# Antibody Fv variants against Bacillota phosphatidylglycerophosphatase

Target sequence: MGQADVQQMLDMLGSRGADPEAMARLVHDLQRPYIPDLTLEEARAHLHAVLAKREVQYAVITGVTLDRMAEAGRLDEPLGSIVREDPVLYGVDKGLALSIVNAYGSIGMSNFGFLVHERPAFFSAFRTGPERVHTFLDDLMAGLVAAACARIAHRAGDVAEGEAPS

Starting Fv, numbered sequentially along each chain: VH: EVQLQQSGAELVKPGASVKLSCTASGFTVKKNYIHWVKQRPEQGLEWIGRINTGKGDIKYDPKFQGKATITADTSSNTAYLQLSSLTSEDTAVYYCARLTYGVYWGQGTTLTVSS VL: DIVLTQSQKFMSTSVGDRVSVTCKASQNIGINLAWYQQKPGQSPKALIYSADIRLSGVPDRFTGSGSGTDFTLTISNVQSEDLAEYFCQQFFSDYITFGGGTKLEIK

The two are predicted to dock like this:
């Protein structure tokens, strides 16, 4: 398997039912009350910029692989059952998704907490098939959206204060 | 050990109904989907539908709506496929299967509809 | 309905050969495809889940590949016990469908 890239990540997410374009629309919808001239193309570009980070790509690959292997029955027990059932005390999936938002400080963390609890209906609308394992995918989607939103908010704050984005 | 044990072969007359059974061991029908699949030599494999009693989820392929009724009994850990108004087109082998978290098929039940 | 097309209904090969069975989906299904082997008089046996995950107990000479609309099951170093019919199955949709099958004959 060759080196991961943004298109490979988009394809991997899409193949699991996490439509990248729908995620971009959610980023746009969440941020446009604060940035009324934000375009969907700009929101998409920020989402893609998050996916371009190598640590984000590793998190996506890891979580998607664990979901796929649990769904296939190829994880050793008890891990297979834990991933499949996502018990309340299993927090490893959220920890992995938090690695995506880590670089965006308290804004990223707050956005992630909100999305985990409020899980927009369209996340569930991307689940196809009756028996899919989405334990890591759901939290990864929330992390990616949260990170993109935080990236937009930091850029807006930097521009308003005259700071260069970092 | 995961197994799906199906009821024995059936010979029935046109117009009758039949109820086929599929008993699971090594897992529960309350926590898992059981799928039903029809196989005829010239028509290949056709998905009939699925049930998960724990989620209250029952779904049919539209082509089997009104023909098939899928039920399950958690106390006996058994899924059922009832077929009504039987015709020669219902002559087939019927399988139950678990298709996720490992894939397991029952041995099949041959149904023959003959006058 | 998602239609799965296996264009070759019959294939003939020899022990030791490499053979590829193809499956084409009528729409993008991502990696949501499984491969099955069915020997005469037996129930189907799953070989590959999610396009390329070999299931437990399946010899490593069976490999799956592809995504989107075009999928391949490759059998390397074919053995006499590989005489069977091979089907693809999609589980992208709530309505599961199967390919028409490819019968593999071994000389």
């Amino acid at each position: 398997m060759g080196q991961a890239d943004v298109q490979q990540m988009l394809d991997m997410l899409g193949s699991r039912g996490a439509d990248p374009e729908a995620m971009a629309r959610l980023v746009h919808d969440l941020q446009r009350p604060y940035i009324p001239d934000l375009t969907l193309e700009e929101a998409r570009a920020h989402l893609h910029a998050v996916l371009a980070k190598r640590e984000v790509q590793y998190a996506v690959i890891t979580g998607v692989t664990l979901d796929r292997m649990a769904e296939a029955g190829r994880l050793d027990e008890p891990l297979g059952s834990i991933v499949r059932e996502d018990p309340v005390l299993y927090g490893v999936d959220k920890g992995l998704a938090l690695s995506i938002v880590n670089a965006y400080g308290s804004i990223g963390m707050s956005n992630f907490g909100f999305l985990v609890h409020e899980r927009p209906a369209f996340f569930s609308a991307f689940r196809t098939g009756p028996e899919r394992v989405h334990t890591f995918l759901d939290d990864l989607m929330a992390g990616l959206v949260a990170a993109a939103c935080a990236r937009i908010a930091h850029r807006a704050g930097d521009v308003a204060e005259g700071e260069a984005p970092s | 050990e995961v197994q799906l044990q199906q009821s024995g072969a059936e010979l029935v007359k046109p117009g009758a109904s039949v109820k086929l059974s599929c008993t699971a061991s090594g897992f529960t029908v309350k926590k898992n989907y059981i799928h039903w699949v029809k196989q005829r030599p010239e028509q290949g494999l056709e998905w009939i539908g699925r049930i998960n009693t724990g989620k209250g989820d029952i779904k049919y392929d539209p082509k089997f709506q009104g023909k098939a009724t899928i039920t399950a009994d958690t106390s006996s850990n058994t899924a059922y496929l009832q077929l009504s108004s039987l015709t020669s087109e219902d002559t087939a082998v019927y399988y139950c299967a678990r298709l996720t978290y490992g894939v397991y098929w029952g041995q099949g039940t041959t149904l023959t509809v003959s006058s | 309905d998602i239609v799965l097309t296996q264009s070759q209904k019959f294939m003939s090969t020899s022990v030791g050969d490499r053979v590829s069975v193809t499956c084409k989906a009528s729409q993008n299904i991502g990696i949501n495809l499984a491969w099955y082997q069915q020997k005469p008089g037996q129930s189907p046996k799953a070989l590959i889940y999610s396009a390329d995950i070999r299931l437990s107990g399946v010899p490593d000479r069976f490999t799956g590949s592809g995504s989107g609309t075009d999928f391949t099951l490759t059998i390397s170093n074919v053995q006499s016990e590989d005489l069977a019919e091979y089907f693809c199955q999609q589980f992208f949709s709530d309505y599961i469908t199967f390919g028409g099958g490819t019968k593999l004959e071994i000389k």

All structures and binding outcomes here were predicted computationally, and none was measured.

## The light-chain loops and heavy-chain CDR-H1

Variant 1 made light-chain N32->S and F92->I. N32 had hydrogen-bonded to target R132 and the S15 backbone, while F92 had grazed target T128. Our model estimated that the pair greatly diminished binding. No reliable pose emerged to show which substitution was responsible.

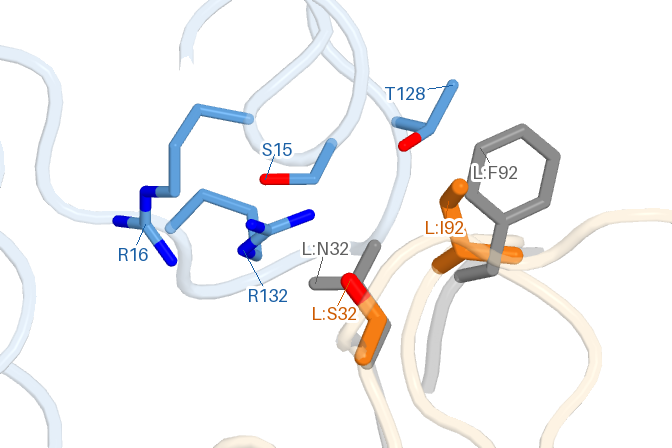
Light-chain N32->S and F92->I are overlaid on the parent pose, with old side chains gray, new ones orange and target S15, T128 and R132 blue. The close-ups each come from a single predicted structure, whose polar contacts are dashed; the text counts only contacts that most of the models share.

Variant 2 combined heavy-chain Y33->N with light-chain G30->S and F91->Y. Y33 had rested on target P130 and E131, G30 had skimmed target S15, and F91 had lain against target R132. The predicted verdict was strongly unfavorable. The complex could not be modelled with confidence, leaving the cause open.

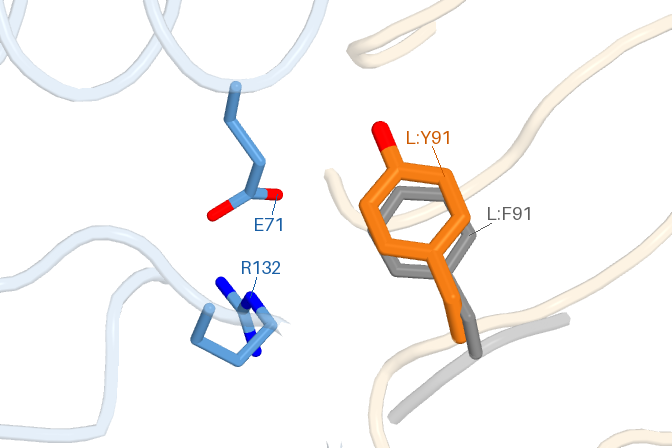
Light-chain F91->Y is overlaid on the parent pose near target E71 and R132.

Variant 3 made only light-chain G30->Y, at the CDR-L1 glycine that had scarcely reached target S15. With it in place, the binder was predicted to outperform the starting design, and it became the parent sequence. The tyrosine lay across target G14, S15 and G17, probably covering surface that these small residues leave accessible.

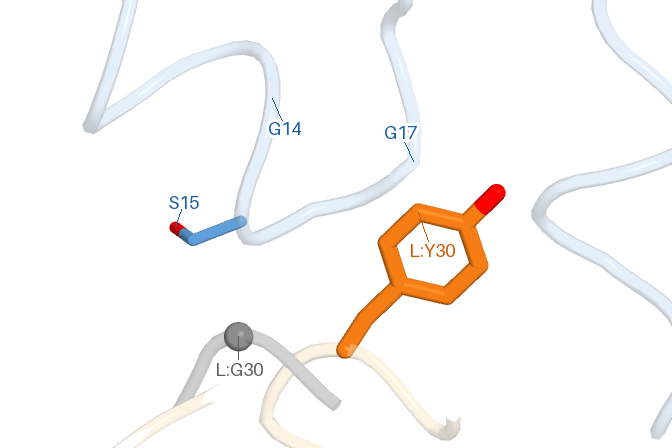
Light-chain G30->Y is shown with target G14, S15 and G17.

Variant 4 joined heavy-chain Y33->F to light-chain N32->Q and S93->Y. Y33 had contacted target P130 and E131, while N32 and S93 had only brushed target R132 and T128, respectively. The modelled interaction was greatly weakened. Without a dependable pose, contacts could not explain the loss.

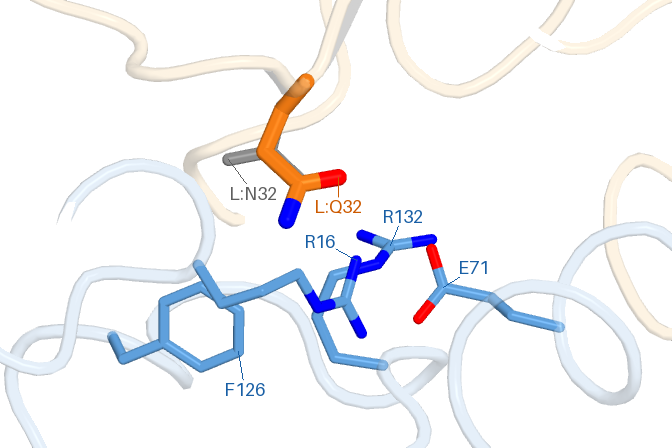
Light-chain N32->Q is overlaid on the parent pose near target R16, E71, F126 and R132.

## The CDR-L2 region and neighboring loops

Variant 5 made light-chain Y49->H and L55->D. Framework residue Y49 had hydrogen-bonded to target E71 and R132 and packed against E71 and A72, while L55 had also touched target A72. Our model estimated that the substitutions diminished binding. H49 kept the packing without the hydrogen bonds, D55 hardly reached target A72 and R74, and hydrogen bonds from heavy-chain CDR-H3 shifted. An aspartate may have been a poor neighbor for the nonpolar alanine, though it was not tested alone.

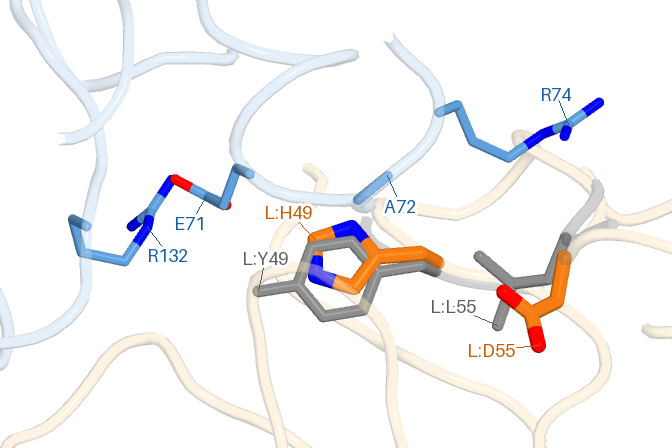
Light-chain Y49->H and L55->D are shown with target E71, A72, R74 and R132.

Variant 6 made light-chain Y30->L, R54->Y and S56->G. Y30 had covered target G14, S15 and G17, and the R54 backbone had hydrogen-bonded to target R74, which S56 grazed. The predicted verdict was about neutral, and the parent sequence was kept. L30 touched only target S15, and G56 stayed peripheral. Y54 retained the backbone bond, presumably because that bond needs no particular side chain.

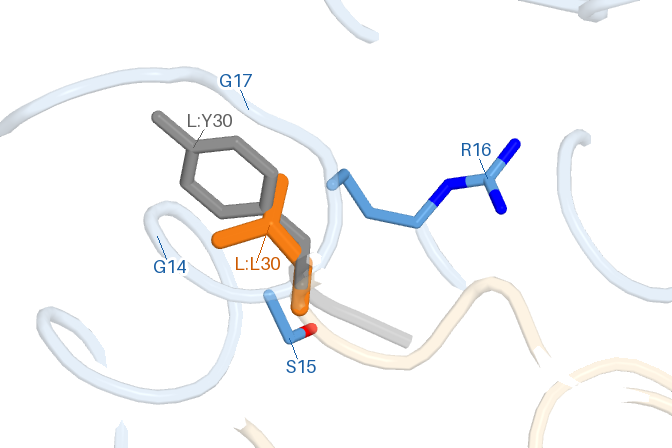
Light-chain Y30->L is shown with target G14, S15, R16 and G17.

Variant 7 made heavy-chain Y101->L in CDR-H3. The tyrosine had packed against target E71, R84 and V133 and hydrogen-bonded to the backbones of target E71 and E131. With leucine in place, the binder was predicted to underperform the parent sequence. L101 kept the E71 backbone bond and R84 contact but lost the rest, suggesting that the broad ring and its hydroxyl helped bridge separate target segments.

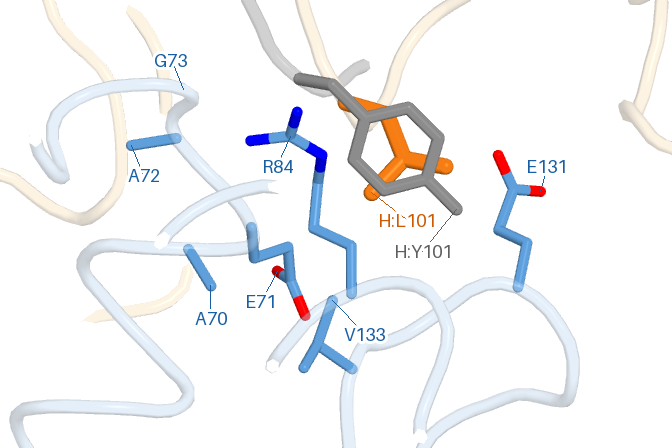
Heavy-chain Y101->L is shown with target E71, R84, E131 and V133.

Variant 8 made light-chain S50->W and F91->E. The S50 backbone had hydrogen-bonded to target R68, and F91 had held target R132 through packing and a backbone hydrogen bond. The computed interaction was severely weakened, with no trustworthy pose. Crowding by tryptophan or loss of the phenyl ring could have contributed.

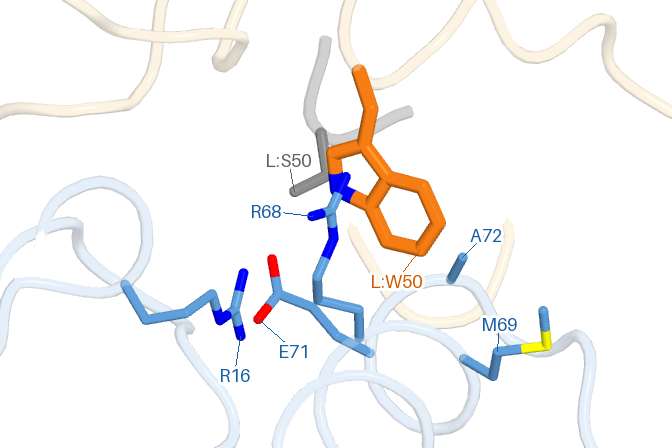
Light-chain S50->W is shown with target R16, R68, M69, E71 and A72.

Variant 9 combined heavy-chain K55->R and T100->Y with light-chain I31->W. K55 had brushed target P130, T100 had touched target E71 and hydrogen-bonded to E131, and I31 had rested on target S15 and R68. Our model estimated that binding fell sharply. The Fv adopted a different pose, with R55 at target S110 and N111, Y100 at target I107, A153 and H154, and W31 at target A103 and Y104. The larger side chains may not have fitted the original site.

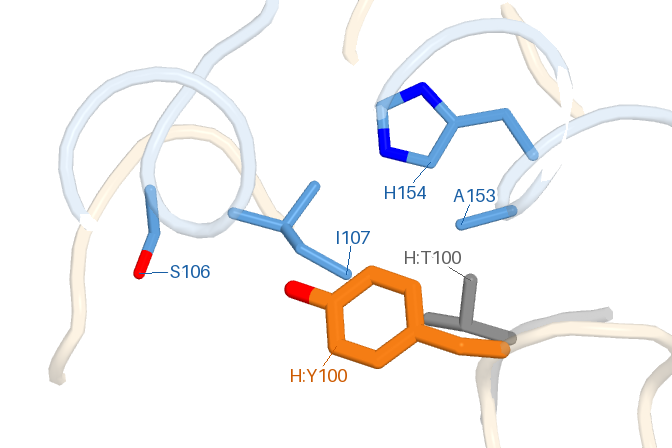
Heavy-chain T100->Y is shown near target I107, A153 and H154, with the parent binder overlaid on the new pose.

Variant 10 made light-chain I53->T in CDR-L2, where isoleucine had nestled against target R68, M69 and A72. The predicted verdict was unfavorable. Threonine hydrogen-bonded to R68 and still touched M69, but it lost A72, and light-chain S50 lost its backbone bond to R68. This helical patch apparently suited nonpolar coverage better than an added polar contact.

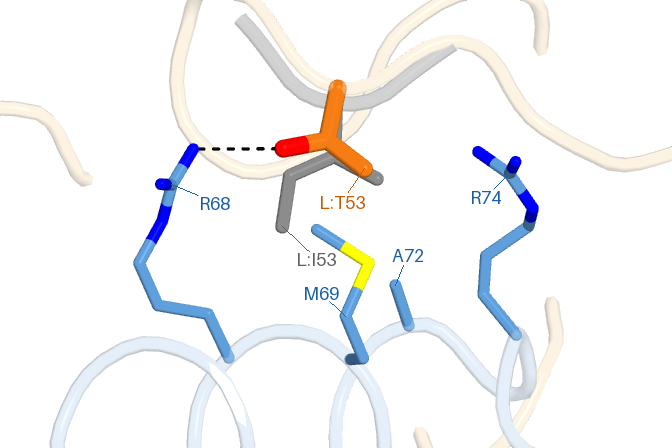
Light-chain I53->T is shown with target R68, M69 and A72.

Variant 11 joined heavy-chain R50->L to light-chain Y49->F and S50->T. R50 had leaned on target P130, Y49 had hydrogen-bonded to target E71 and R132, and the S50 backbone had bonded to target R68. With these in place, the binder was predicted to underperform the parent sequence. L50 made no lasting contact, F49 kept the ring packing on target E71 and A72, and T50 added a hydrogen bond to R68. Heavy-chain T100 lost its bond to target E131 and Y101 its packing on target E71, but no single substitution could be blamed.

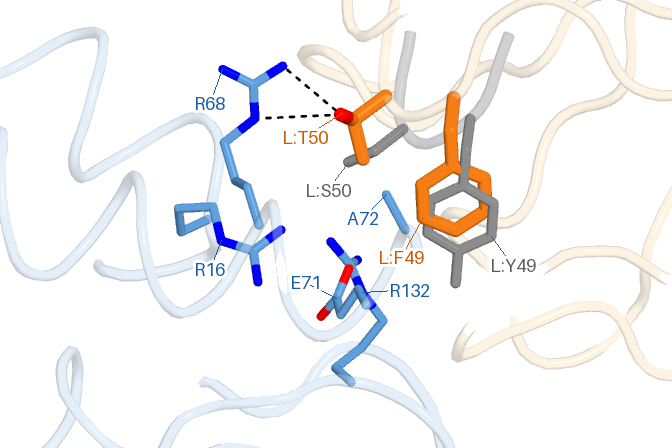
Light-chain Y49->F and S50->T are shown with target R68, E71, A72 and R132.

Variant 12 combined heavy-chain Y33->L with light-chain Y49->R and L55->T. Y33 had lain on target P130 and E131, Y49 had engaged target E71, A72 and R132, and L55 had touched target A72. The modelled interaction was greatly weakened, and no reliable pose formed. Removing aromatic rings from both chains may have cost too much packing.

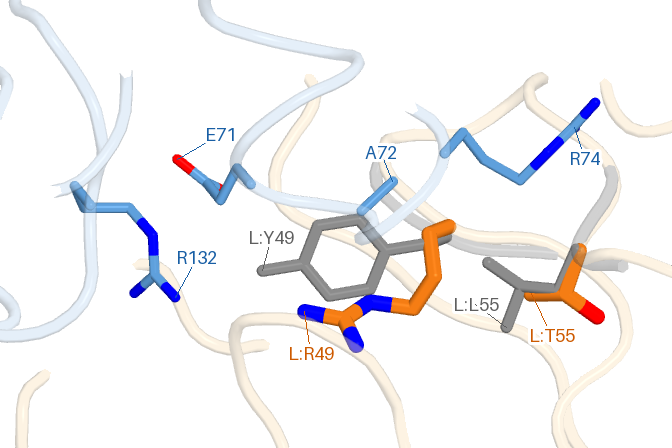
Light-chain Y49->R and L55->T are overlaid on the parent pose near target E71, A72, R74 and R132.

## CDR-L1, the light-chain framework and the heavy-chain loops

Variant 13 made light-chain Y30->R and Y49->F. Y30 had covered target G14, S15 and G17, while Y49 had packed against target E71 and A72 and hydrogen-bonded to E71 and R132. Our model estimated that the pair boosted binding, and this became the parent sequence. R30 lay along target S15 and G17, F49 kept the ring contacts, and heavy-chain Y101 gained packing against target E131. The hydroxyl at position 49 thus appeared dispensable here, although neither substitution could be credited alone.

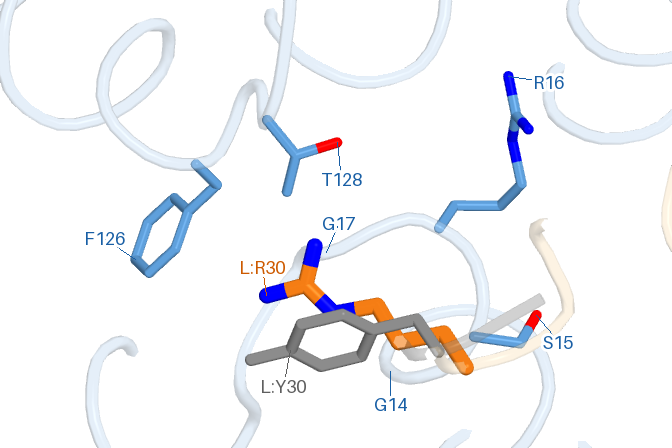
Light-chain Y30->R is shown with target S15, G17, F126 and T128.

Variant 14 combined heavy-chain L99->M with the light-chain reversions R30->Y and F49->Y. L99 had made no steady contact, R30 had touched target S15 and G17, and F49 had touched target E71 and A72. The predicted verdict was unfavorable. M99 likewise stayed off the target, Y30 met target D11, G14 and S15, and Y49 bonded to target E71 again. Heavy-chain Y101 lost its hold on target E131, which may have outweighed the restored hydrogen bonds.

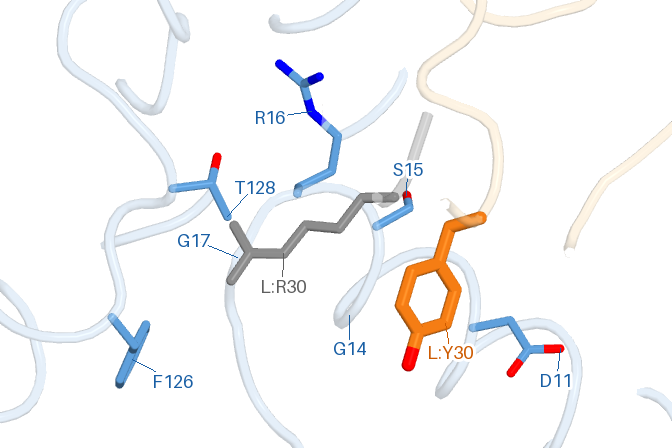
Light-chain R30->Y is shown with target D11, G14, S15 and G17.

Variant 15 joined heavy-chain R50->Q and T100->I to light-chain N32->D. R50 had rested on target P130, T100 had contacted target E71 and E131, and N32 had grazed target T128. With these in place, the binder was predicted to outperform the parent sequence, and all three were carried forward. Q50 made no persistent contact, I100 kept the threonine's packing, and D32 formed a salt bridge with target R132. Heavy-chain K55 also gained a hydrogen bond to the target P130 backbone. The new charge pair was a plausible source of the gain, but it was not isolated.

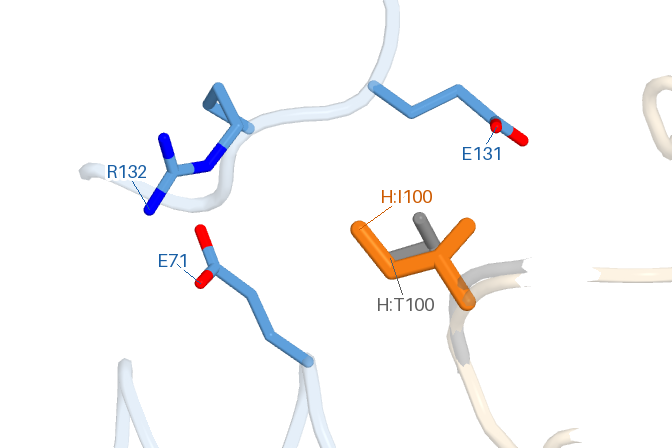
Heavy-chain T100->I is shown with target E71, E131 and R132.

## The whole interface

Variant 15 was the best design overall, with predicted binding far better than at the start. It carried heavy-chain R50->Q and T100->I and light-chain G30->R, N32->D and Y49->F.

Final sequence: VH: EVQLQQSGAELVKPGASVKLSCTASGFTVKKNYIHWVKQRPEQGLEWIGQINTGKGDIKYDPKFQGKATITADTSSNTAYLQLSSLTSEDTAVYYCARLIYGVYWGQGTTLTVSS VL: DIVLTQSQKFMSTSVGDRVSVTCKASQNIRIDLAWYQQKPGQSPKALIFSADIRLSGVPDRFTGSGSGTDFTLTISNVQSEDLAEYFCQQFFSDYITFGGGTKLEIK

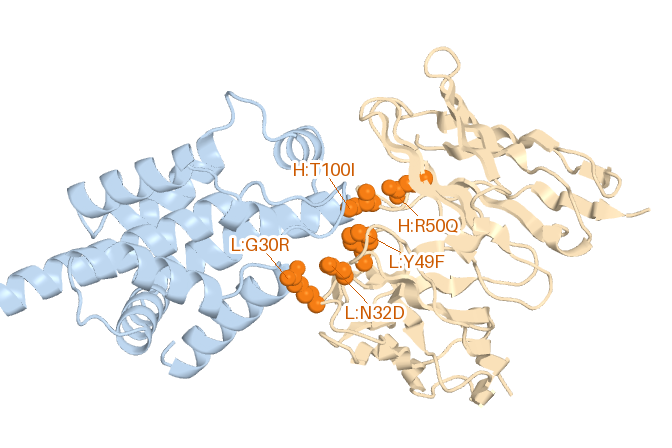
The final complex is shown with the target pale blue, the binder pale orange and side chains that differ from the start as orange spheres.

On the light chain, the predictions favored a large side chain over glycine at position 30, beside target S15, and nonpolar I53 against target R68, M69 and A72. The best model also had a phenyl ring at light-chain position 49 against target E71 and A72, with acidic light-chain D32 and D52 paired to target R132 and R68. On the heavy chain, the predictions favored Y101 spanning target E71, R84, E131 and V133, and accepted a compact, branched residue at position 100.

The predictions argued against leucine at heavy-chain 101 and threonine at light-chain 53. With less certainty, they also favored keeping heavy-chain Y33 and light-chain F91 and avoiding bulky aromatics at heavy-chain 100 and light-chain 31 and 50. Every variant that departed from this second set of preferences fared far worse, but each carried several substitutions.